Target, a class I SAM-dependent methyltransferase from Gammaproteobacteria: MSNQLTINWQELYYHRRLIAREFGDIWDLPVRKRYHQIMGELGAKNISLLEIGAGDRALAERMRGYWNEFDYRSCDIDMTFDHDFTHFSMIVGHYDLICAFEVIEHLTLQEAAEMLIKLRVHLKPGGLLILTTPNTFYPPAYLRDATHVTPFCFDELAGLVNLAGYQVQFIYRLFHDSLLKKFVKRVLMYPLFRVLGIDYAKQILVVAKNPL

Starting minibinder: GSVEDRFDAFLDEIEERIRSAKNRFEQLKLMLNAMKEFLEKFADELDDEELEFLYHIARRIIDELAEIDPDEAEYFRREFNRLFRRIRRRRRR

A model of the two together, with the target as the first chain:
């Protein structure tokens, strides 16, 4: 039995506009290198983390370089690896952080809204949701994967997160390259990117708070 | 690394300046000044081919600047020639 949530285009558009007012356009978004560095800055001692779409669970090992001790739970429908939950409807508990990296673009807009609402129930008051998805302003990142269903622009994604009852805190572009290429792309090519309406960063990252 | 962290901080600062340009003339000058700062601080991180690439790019930007303000372009031409001679000298033995 599907969730009764229906996406209202006018409400989504309203929230998208609020995001644009607060965060600007794509080129105004701060650039960070790696999502696990951002997570390390957001977490604290004895944090509880739930990862959606955990795959091989490599994130857990990566985060041991940032956090001494933490509780980790994983969710994934892929049975190749053992997970604590095989669907987000089976999740129990409340967490300080929930992350879903490169997951939401595989869902329809309606499914994404439903997931976001369910995950909020499992965040502690003041807990954080962290998402990544391909940056649609770098079109090949989204287009070169036939399993992608929804091309979430950063403002539409953050708007949907707002609509689902979160408070968006940060939106980042994720980008790393050689030293020269970073200078060329971020500085010298800025006028060209502006004129063409595209960007160099392949991913965006959204951090949102469960306000209670 | 430490160099990478300093470089990323540099880029964050430069991006803000570049975004503030009001017109093409200011944009070209900001790009040339950013290239000068980049080379002054990070040239040792580049190989010879990468350095020559930047020299070529700087020359192209200076040529475009010359169509707007020849005196300013000549200033930057002299500055970049001096800068690249210094960098090349430093890299020898």

All structures and binding outcomes described here were predicted by computation, and none was measured.

## Step 1: I14->V + F38->M

The mutations I14->V + F38->M were predicted to improve binding. In the binder's first helix, the smaller valine still packed against target V187. In its second helix, methionine took over the phenylalanine's contacts with target L179 and F183. Nearby, binder F53 reached target L180, and binder L54 gained a contact with F183 while F7 lost one. Smaller hydrophobic side chains may have let the helices settle more comfortably, although neither mutation could be credited alone. This variant became the working design.

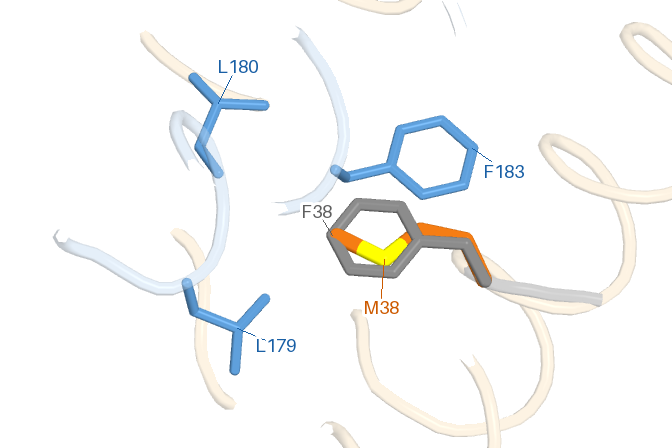
F38->M beside target L179, L180 and F183, with the old side chain in gray, the new one in orange and target residues in blue. The close-ups each come from a single predicted structure, whose polar contacts are dashed; only those that persist from model to model count as bonds in the text.

## Step 2: Q27->V + M38->R

With Q27->V + M38->R, the variant ranked far lower and was discarded. Both positions lay in the second helix, where Q27 had rested on target P191 and M38 on L179 and F183. No reliable binding arrangement emerged, so the new contacts were unknown. Burying a charged arginine among hydrophobic residues was a plausible cause, but the valine might also have contributed.

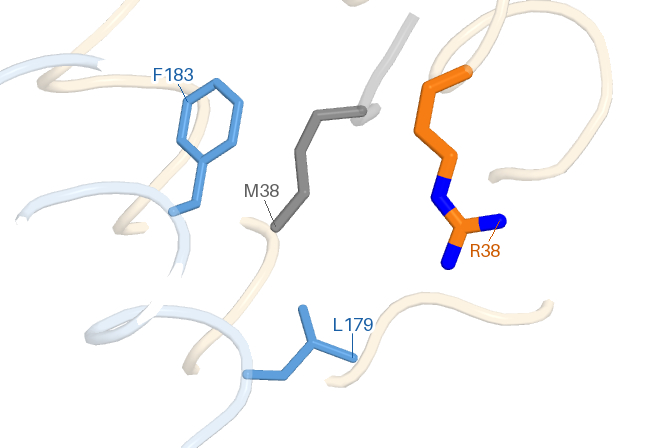
M38->R near target L179 and F183, with the variant superimposed on the earlier design's pose.

## Step 3: R19->D + L54->K

R19->D + L54->K was predicted to be strongly deleterious. In the first helix, R19 had packed against target W27 and Y190 and formed a salt bridge with D28, despite lying near the positive R173. Aspartate gave up these contacts and paired with target R194, while binder I18 lost touch with Y190. In the third helix, K54 still met target L180 and F183, but brought a charge to a nonpolar patch. Either change could have been costly, and neither was kept.

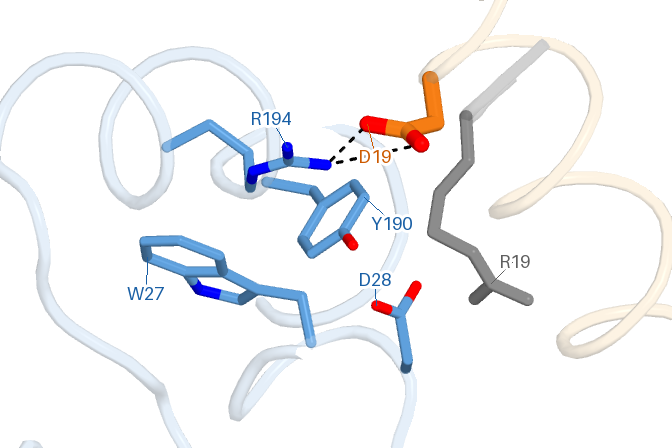
R19->D with target W27, D28, Y190 and R194.

## Step 4: E4->D + E50->Y

The variant carrying E4->D + E50->Y was expected to be a weaker binder. Near the start of the first helix, D4 retained the salt bridge to target K33 and added one to K182. In the third helix, Y50 lay against target L180, as the glutamate had. Binder F7 and I57 also gained contacts with target F183 and L188, respectively. These contacts did not explain the decline, and the working design was retained.

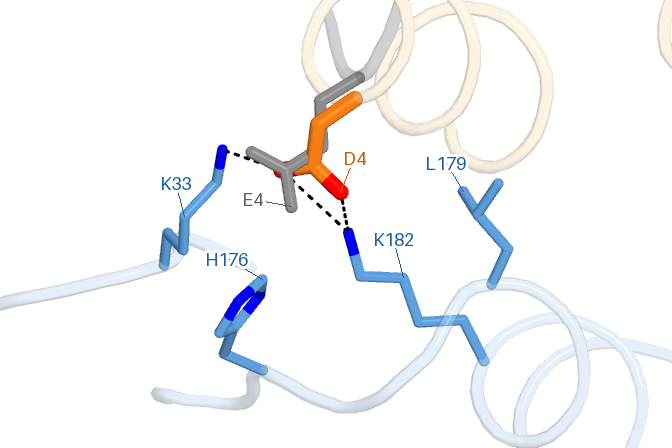
E4->D with target K33, H176, L179 and K182.

## Step 5: R17->K + F53->Y

R17->K + F53->Y was predicted to be neutral and was not adopted. Neither arginine nor lysine at position 17, in the first helix, made a lasting contact with the target. In the third helix, tyrosine preserved the aromatic ring against target L180, and binder I57 reached L188. The added hydroxyl appeared to be tolerated.

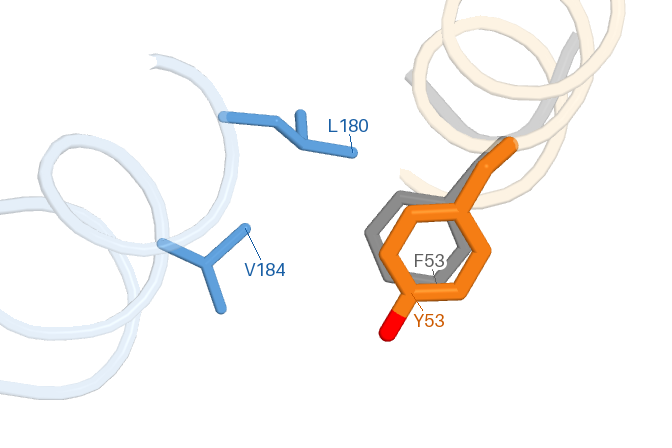
F53->Y beside target L180 and V184.

## Step 6: E50->R + F53->N

The pair E50->R + F53->N ranked lower and was set aside. R50 still touched target L180 despite the charge reversal, but the small, polar N53 no longer reached it. Since tyrosine had been tolerated at position 53, the result suggested that a large ring was useful there, although a penalty from the arginine could not be excluded.

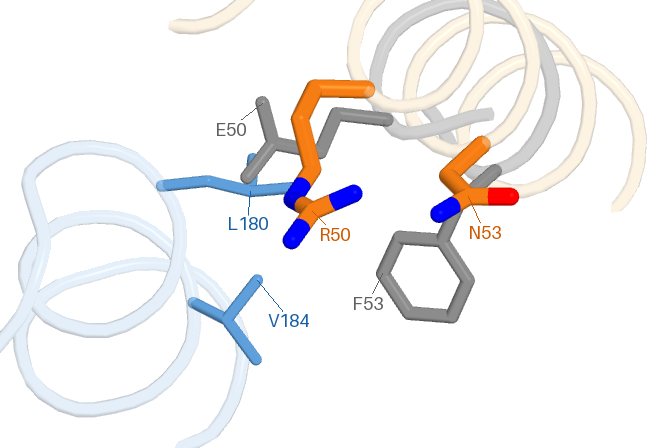
E50->R + F53->N near target L180 and V184.

## Step 7: D5->K + M38->L

D5->K + M38->L left the ranking about the same, and the working design stood. D5, in the first helix, had only grazed target K33, and lysine made no persistent contact. L38 held on to target F183 but not L179, and binder L54 slipped away from F183. Position 38 thus seemed to accept another aliphatic side chain, even with somewhat less packing.

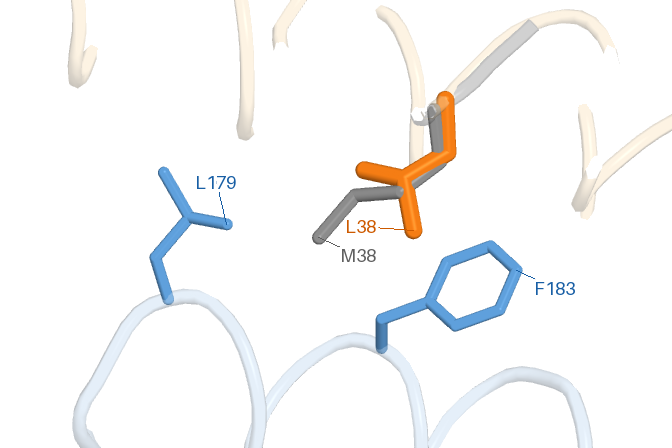
M38->L beside target L179 and F183.

## Step 8: L46->V + L54->F

No clear change in binding was predicted for L46->V + L54->F, and neither was carried forward. L46, in a binder loop, had brushed target L179 and L180, so valine lost little by withdrawing. F54 covered target L180 and F183 just as leucine had. Together with step 3, this was consistent with position 54 favoring hydrophobic character over one particular shape.

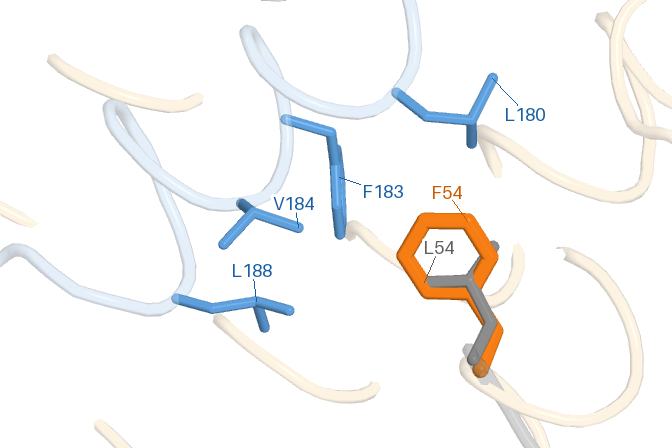
L54->F with target L180, F183, V184 and L188.

## Step 9: E15->D + E50->T

E15->D + E50->T was predicted to impair binding and was dropped. From the first helix, E15 had formed salt bridges with target R173 and R186, packed along R186 and hydrogen-bonded to Y200. Aspartate, shorter by a methylene group, kept only the salt bridge to R186. T50 remained against target L180, while binder L54 lost F183. The glutamate's reach probably mattered as well as its charge, though its effect was not isolated.

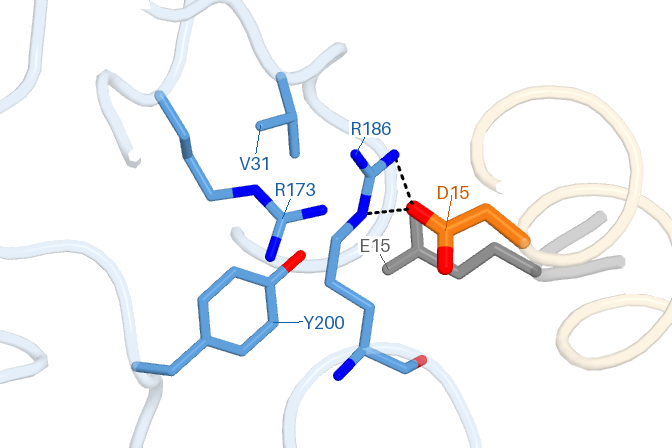
E15->D with target V31, R173, R186 and Y200.

## Step 10: I18->S + E50->A

The I18->S + E50->A variant ranked level with the working design and did not replace it. I18, late in the first helix, had packed against target V187 and Y190. Serine touched only Y190, and binder R19 lost its contact with that ring. A50 still met target L180. Apparently, neither the bulk of I18 nor the charge of E50 was essential.

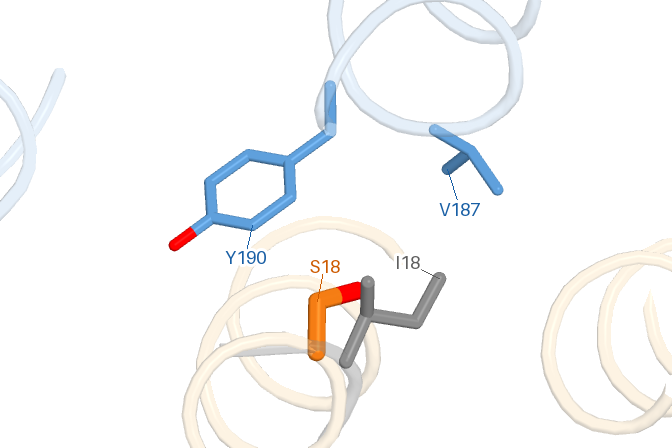
I18->S beside target V187 and Y190.

## Step 11: F10->V + E50->Y

A much weaker binder was expected from F10->V + E50->Y, which was rejected. F10, in the first helix, had packed against target F183, and valine was too short to maintain that contact. Y50 again lay on target L180. The tyrosine had also been present in the milder decline of step 4 and might have shared the blame, but the deeper fall pointed to the loss of aromatic packing at position 10.

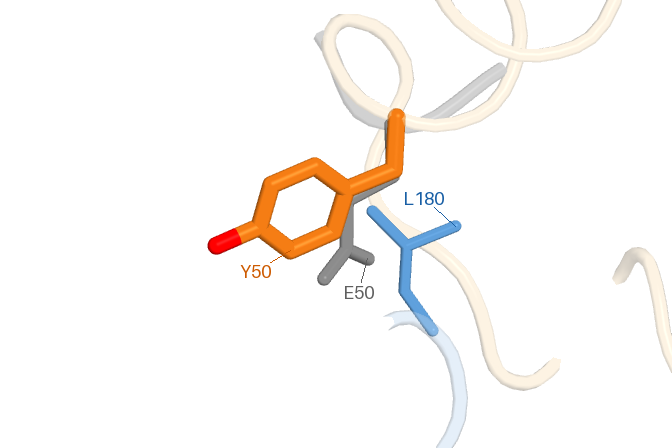
E50->Y beside target L180.

## Step 12: I18->M + M31->Q

I18->M + M31->Q was predicted to be beneficial. The longer, unbranched M18 kept target Y190 and exchanged V187 for P191. In the second helix, M31 had packed against target L188, whereas Q31 hydrogen-bonded to the backbone of V187 and L188. Binder I57, in the third helix, now packed against L188. The glutamine amide may have satisfied exposed backbone groups while I57 supplied the hydrophobic cover, although the contributions of the two mutations could not be separated. Both entered the working design.

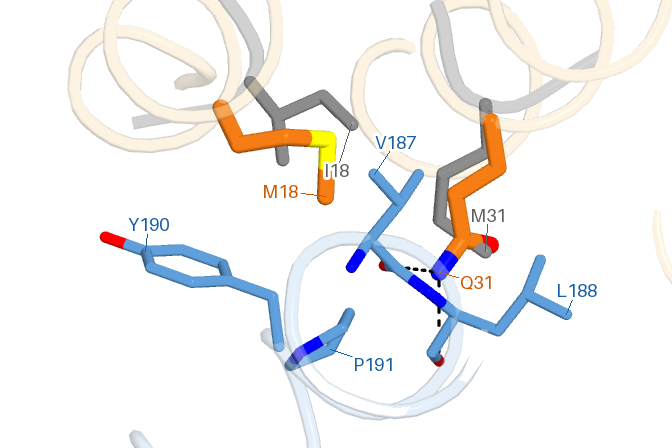
I18->M + M31->Q with target V187, L188, Y190 and P191.

## Step 13: L11->H + F53->Y

L11->H + F53->Y ranked far below the new working design and was discarded. L11, in the middle of the first helix, had nestled against target K182, F183 and R186, but histidine retained only R186. Y53 kept target L180 and lost V184. The salt bridge from binder E4 to K182 and the hydrogen bond from Q31 to V187 also disappeared. Because F53->Y had been tolerated in step 5, albeit in an earlier design, the polar histidine was the likelier cause.

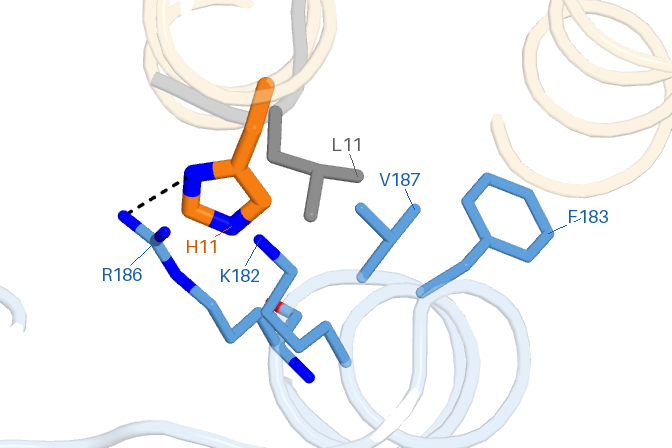
L11->H with target K182, F183, R186 and V187.

## Step 14: K22->R + F25->K

K22->R + F25->K had a neutral predicted effect and was not retained. Position 22 lay in a binder loop and position 25 in the second helix. Neither engaged the target consistently before or after mutation, which probably explained why even replacing an aromatic ring with a charge mattered little.

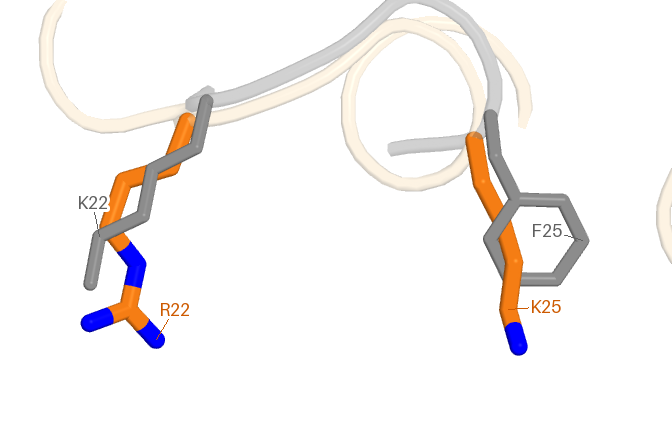
K22->R + F25->K, with no target residue near enough to be shown.

## Step 15: R19->K + M35->T

The ranking held steady with R19->K + M35->T, so the working design stayed in place. Lysine preserved the arginine's salt bridge to target D28 and its hydrogen bond to the W27 backbone. It gave up packing on D28 and Y190, but also avoided the like charge of R173. In the second helix, T35 kept target F183 and lost L188, which binder Q31 now packed against. In light of step 3, a positive charge at position 19 seemed more useful than arginine specifically.

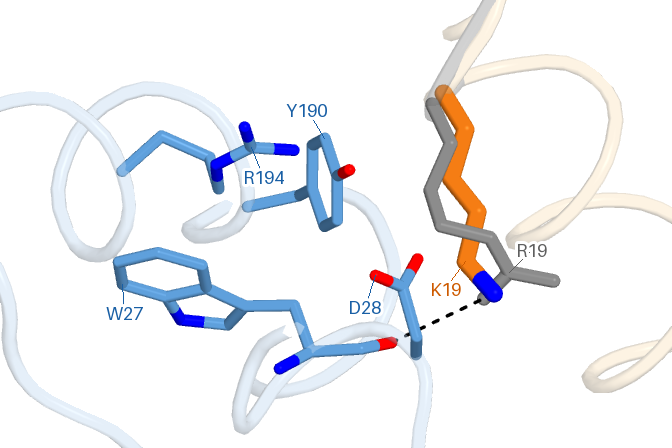
R19->K with target W27, D28, Y190 and R194.

## Step 16: E4->D + F7->L

E4->D + F7->L was expected to bind about as well as the working design and was not taken up. D4 maintained the salt bridges to target K33 and K182 but lost the hydrogen bond to H176. One helical turn along, L7 kept target L179 and K182 while releasing F183. Both shorter side chains appeared acceptable, hinting that E50->Y had been the liability in step 4.

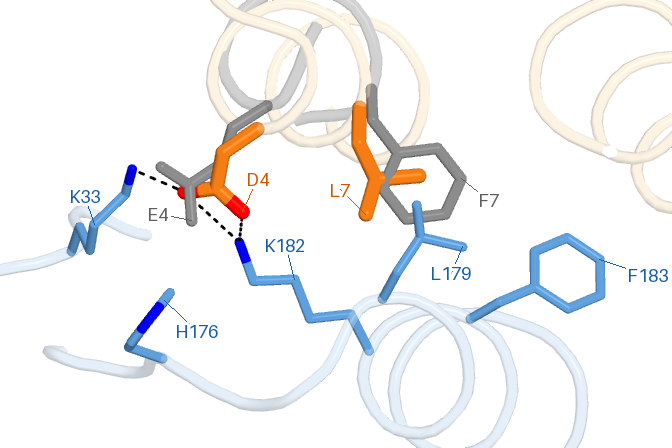
E4->D + F7->L with target K33, H176, L179, K182 and F183.

## Step 17: L11->E + E50->D

L11->E + E50->D was predicted to impair binding severely, and neither was kept. E11 formed a salt bridge with target R186, hydrogen-bonded to the F183 backbone and still touched K182. However, the leucine's packing against F183 was gone, as was the salt bridge from binder E4 to K182. D50 stayed against target L180 and could not be ruled out as a contributor. Still, the parallel with step 13 suggested that new polar bonds could not replace hydrophobic packing at position 11.

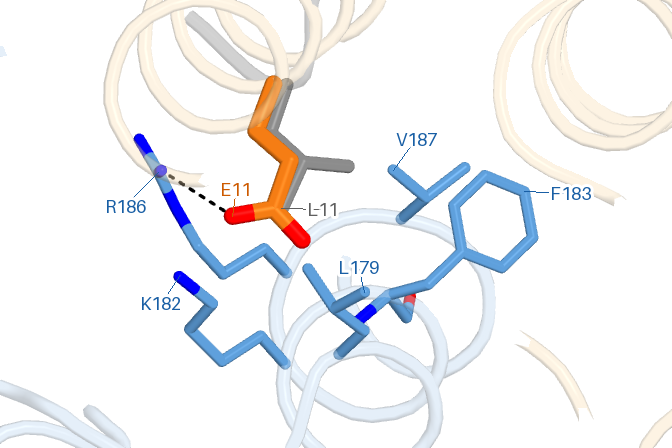
L11->E with target L179, K182, F183, R186 and V187.

## The final design

The best design was that of step 12, carrying I14->V + I18->M + M31->Q + F38->M. It ranked far higher than the starting design, and its interface was predicted with confidence.

Final sequence: GSVEDRFDAFLDEVEERMRSAKNRFEQLKLQLNAMKEMLEKFADELDDEELEFLYHIARRIIDELAEIDPDEAEYFRREFNRLFRRIRRRRRR

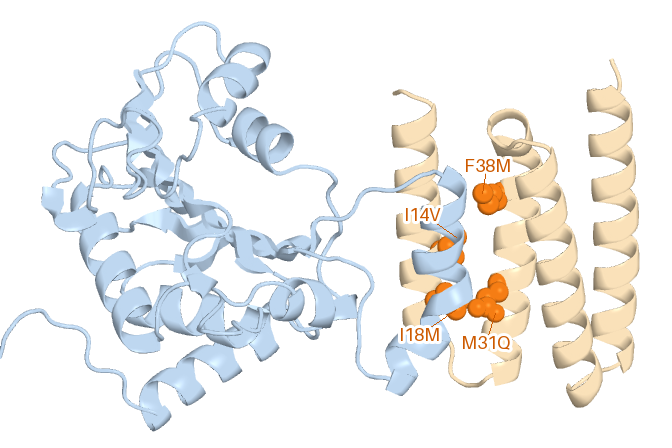
The final complex, with the target in pale blue, the binder in pale orange and side chains that differed from the start as orange spheres.

## What the target wants from a binder

The predictions favored hydrophobic cover for the helical stretch of the target from L179 to P191, centered on F183. Because mutations came in pairs, the preferences at single positions remained inferences. The strongest cases were for binder L11 and F10 against F183. These were supported by methionine or leucine at position 38, an aromatic ring at 53 and leucine or phenylalanine at 54, the last two facing target L180. Farther along, the favored combination placed V14 on target V187, M18 on Y190 and P191, and Q31 within hydrogen-bonding reach of the V187 and L188 backbone.

Around this core, the predictions favored complementary charges: an acid at binder position 4 for target K33 and K182, a full-length glutamate at 15 for R173, R186 and Y200, and arginine or lysine at 19 for D28 and the W27 backbone. Binder positions 17, 22 and 25 made no lasting contact and tolerated the changes tried.

The changes to avoid, on these predictions, were a polar residue at 11, a small one at 10 or 53, a positive charge at 38 or 54, and aspartate at 15 or 19. Position 50 accepted alanine, but both variants with tyrosine there ranked lower.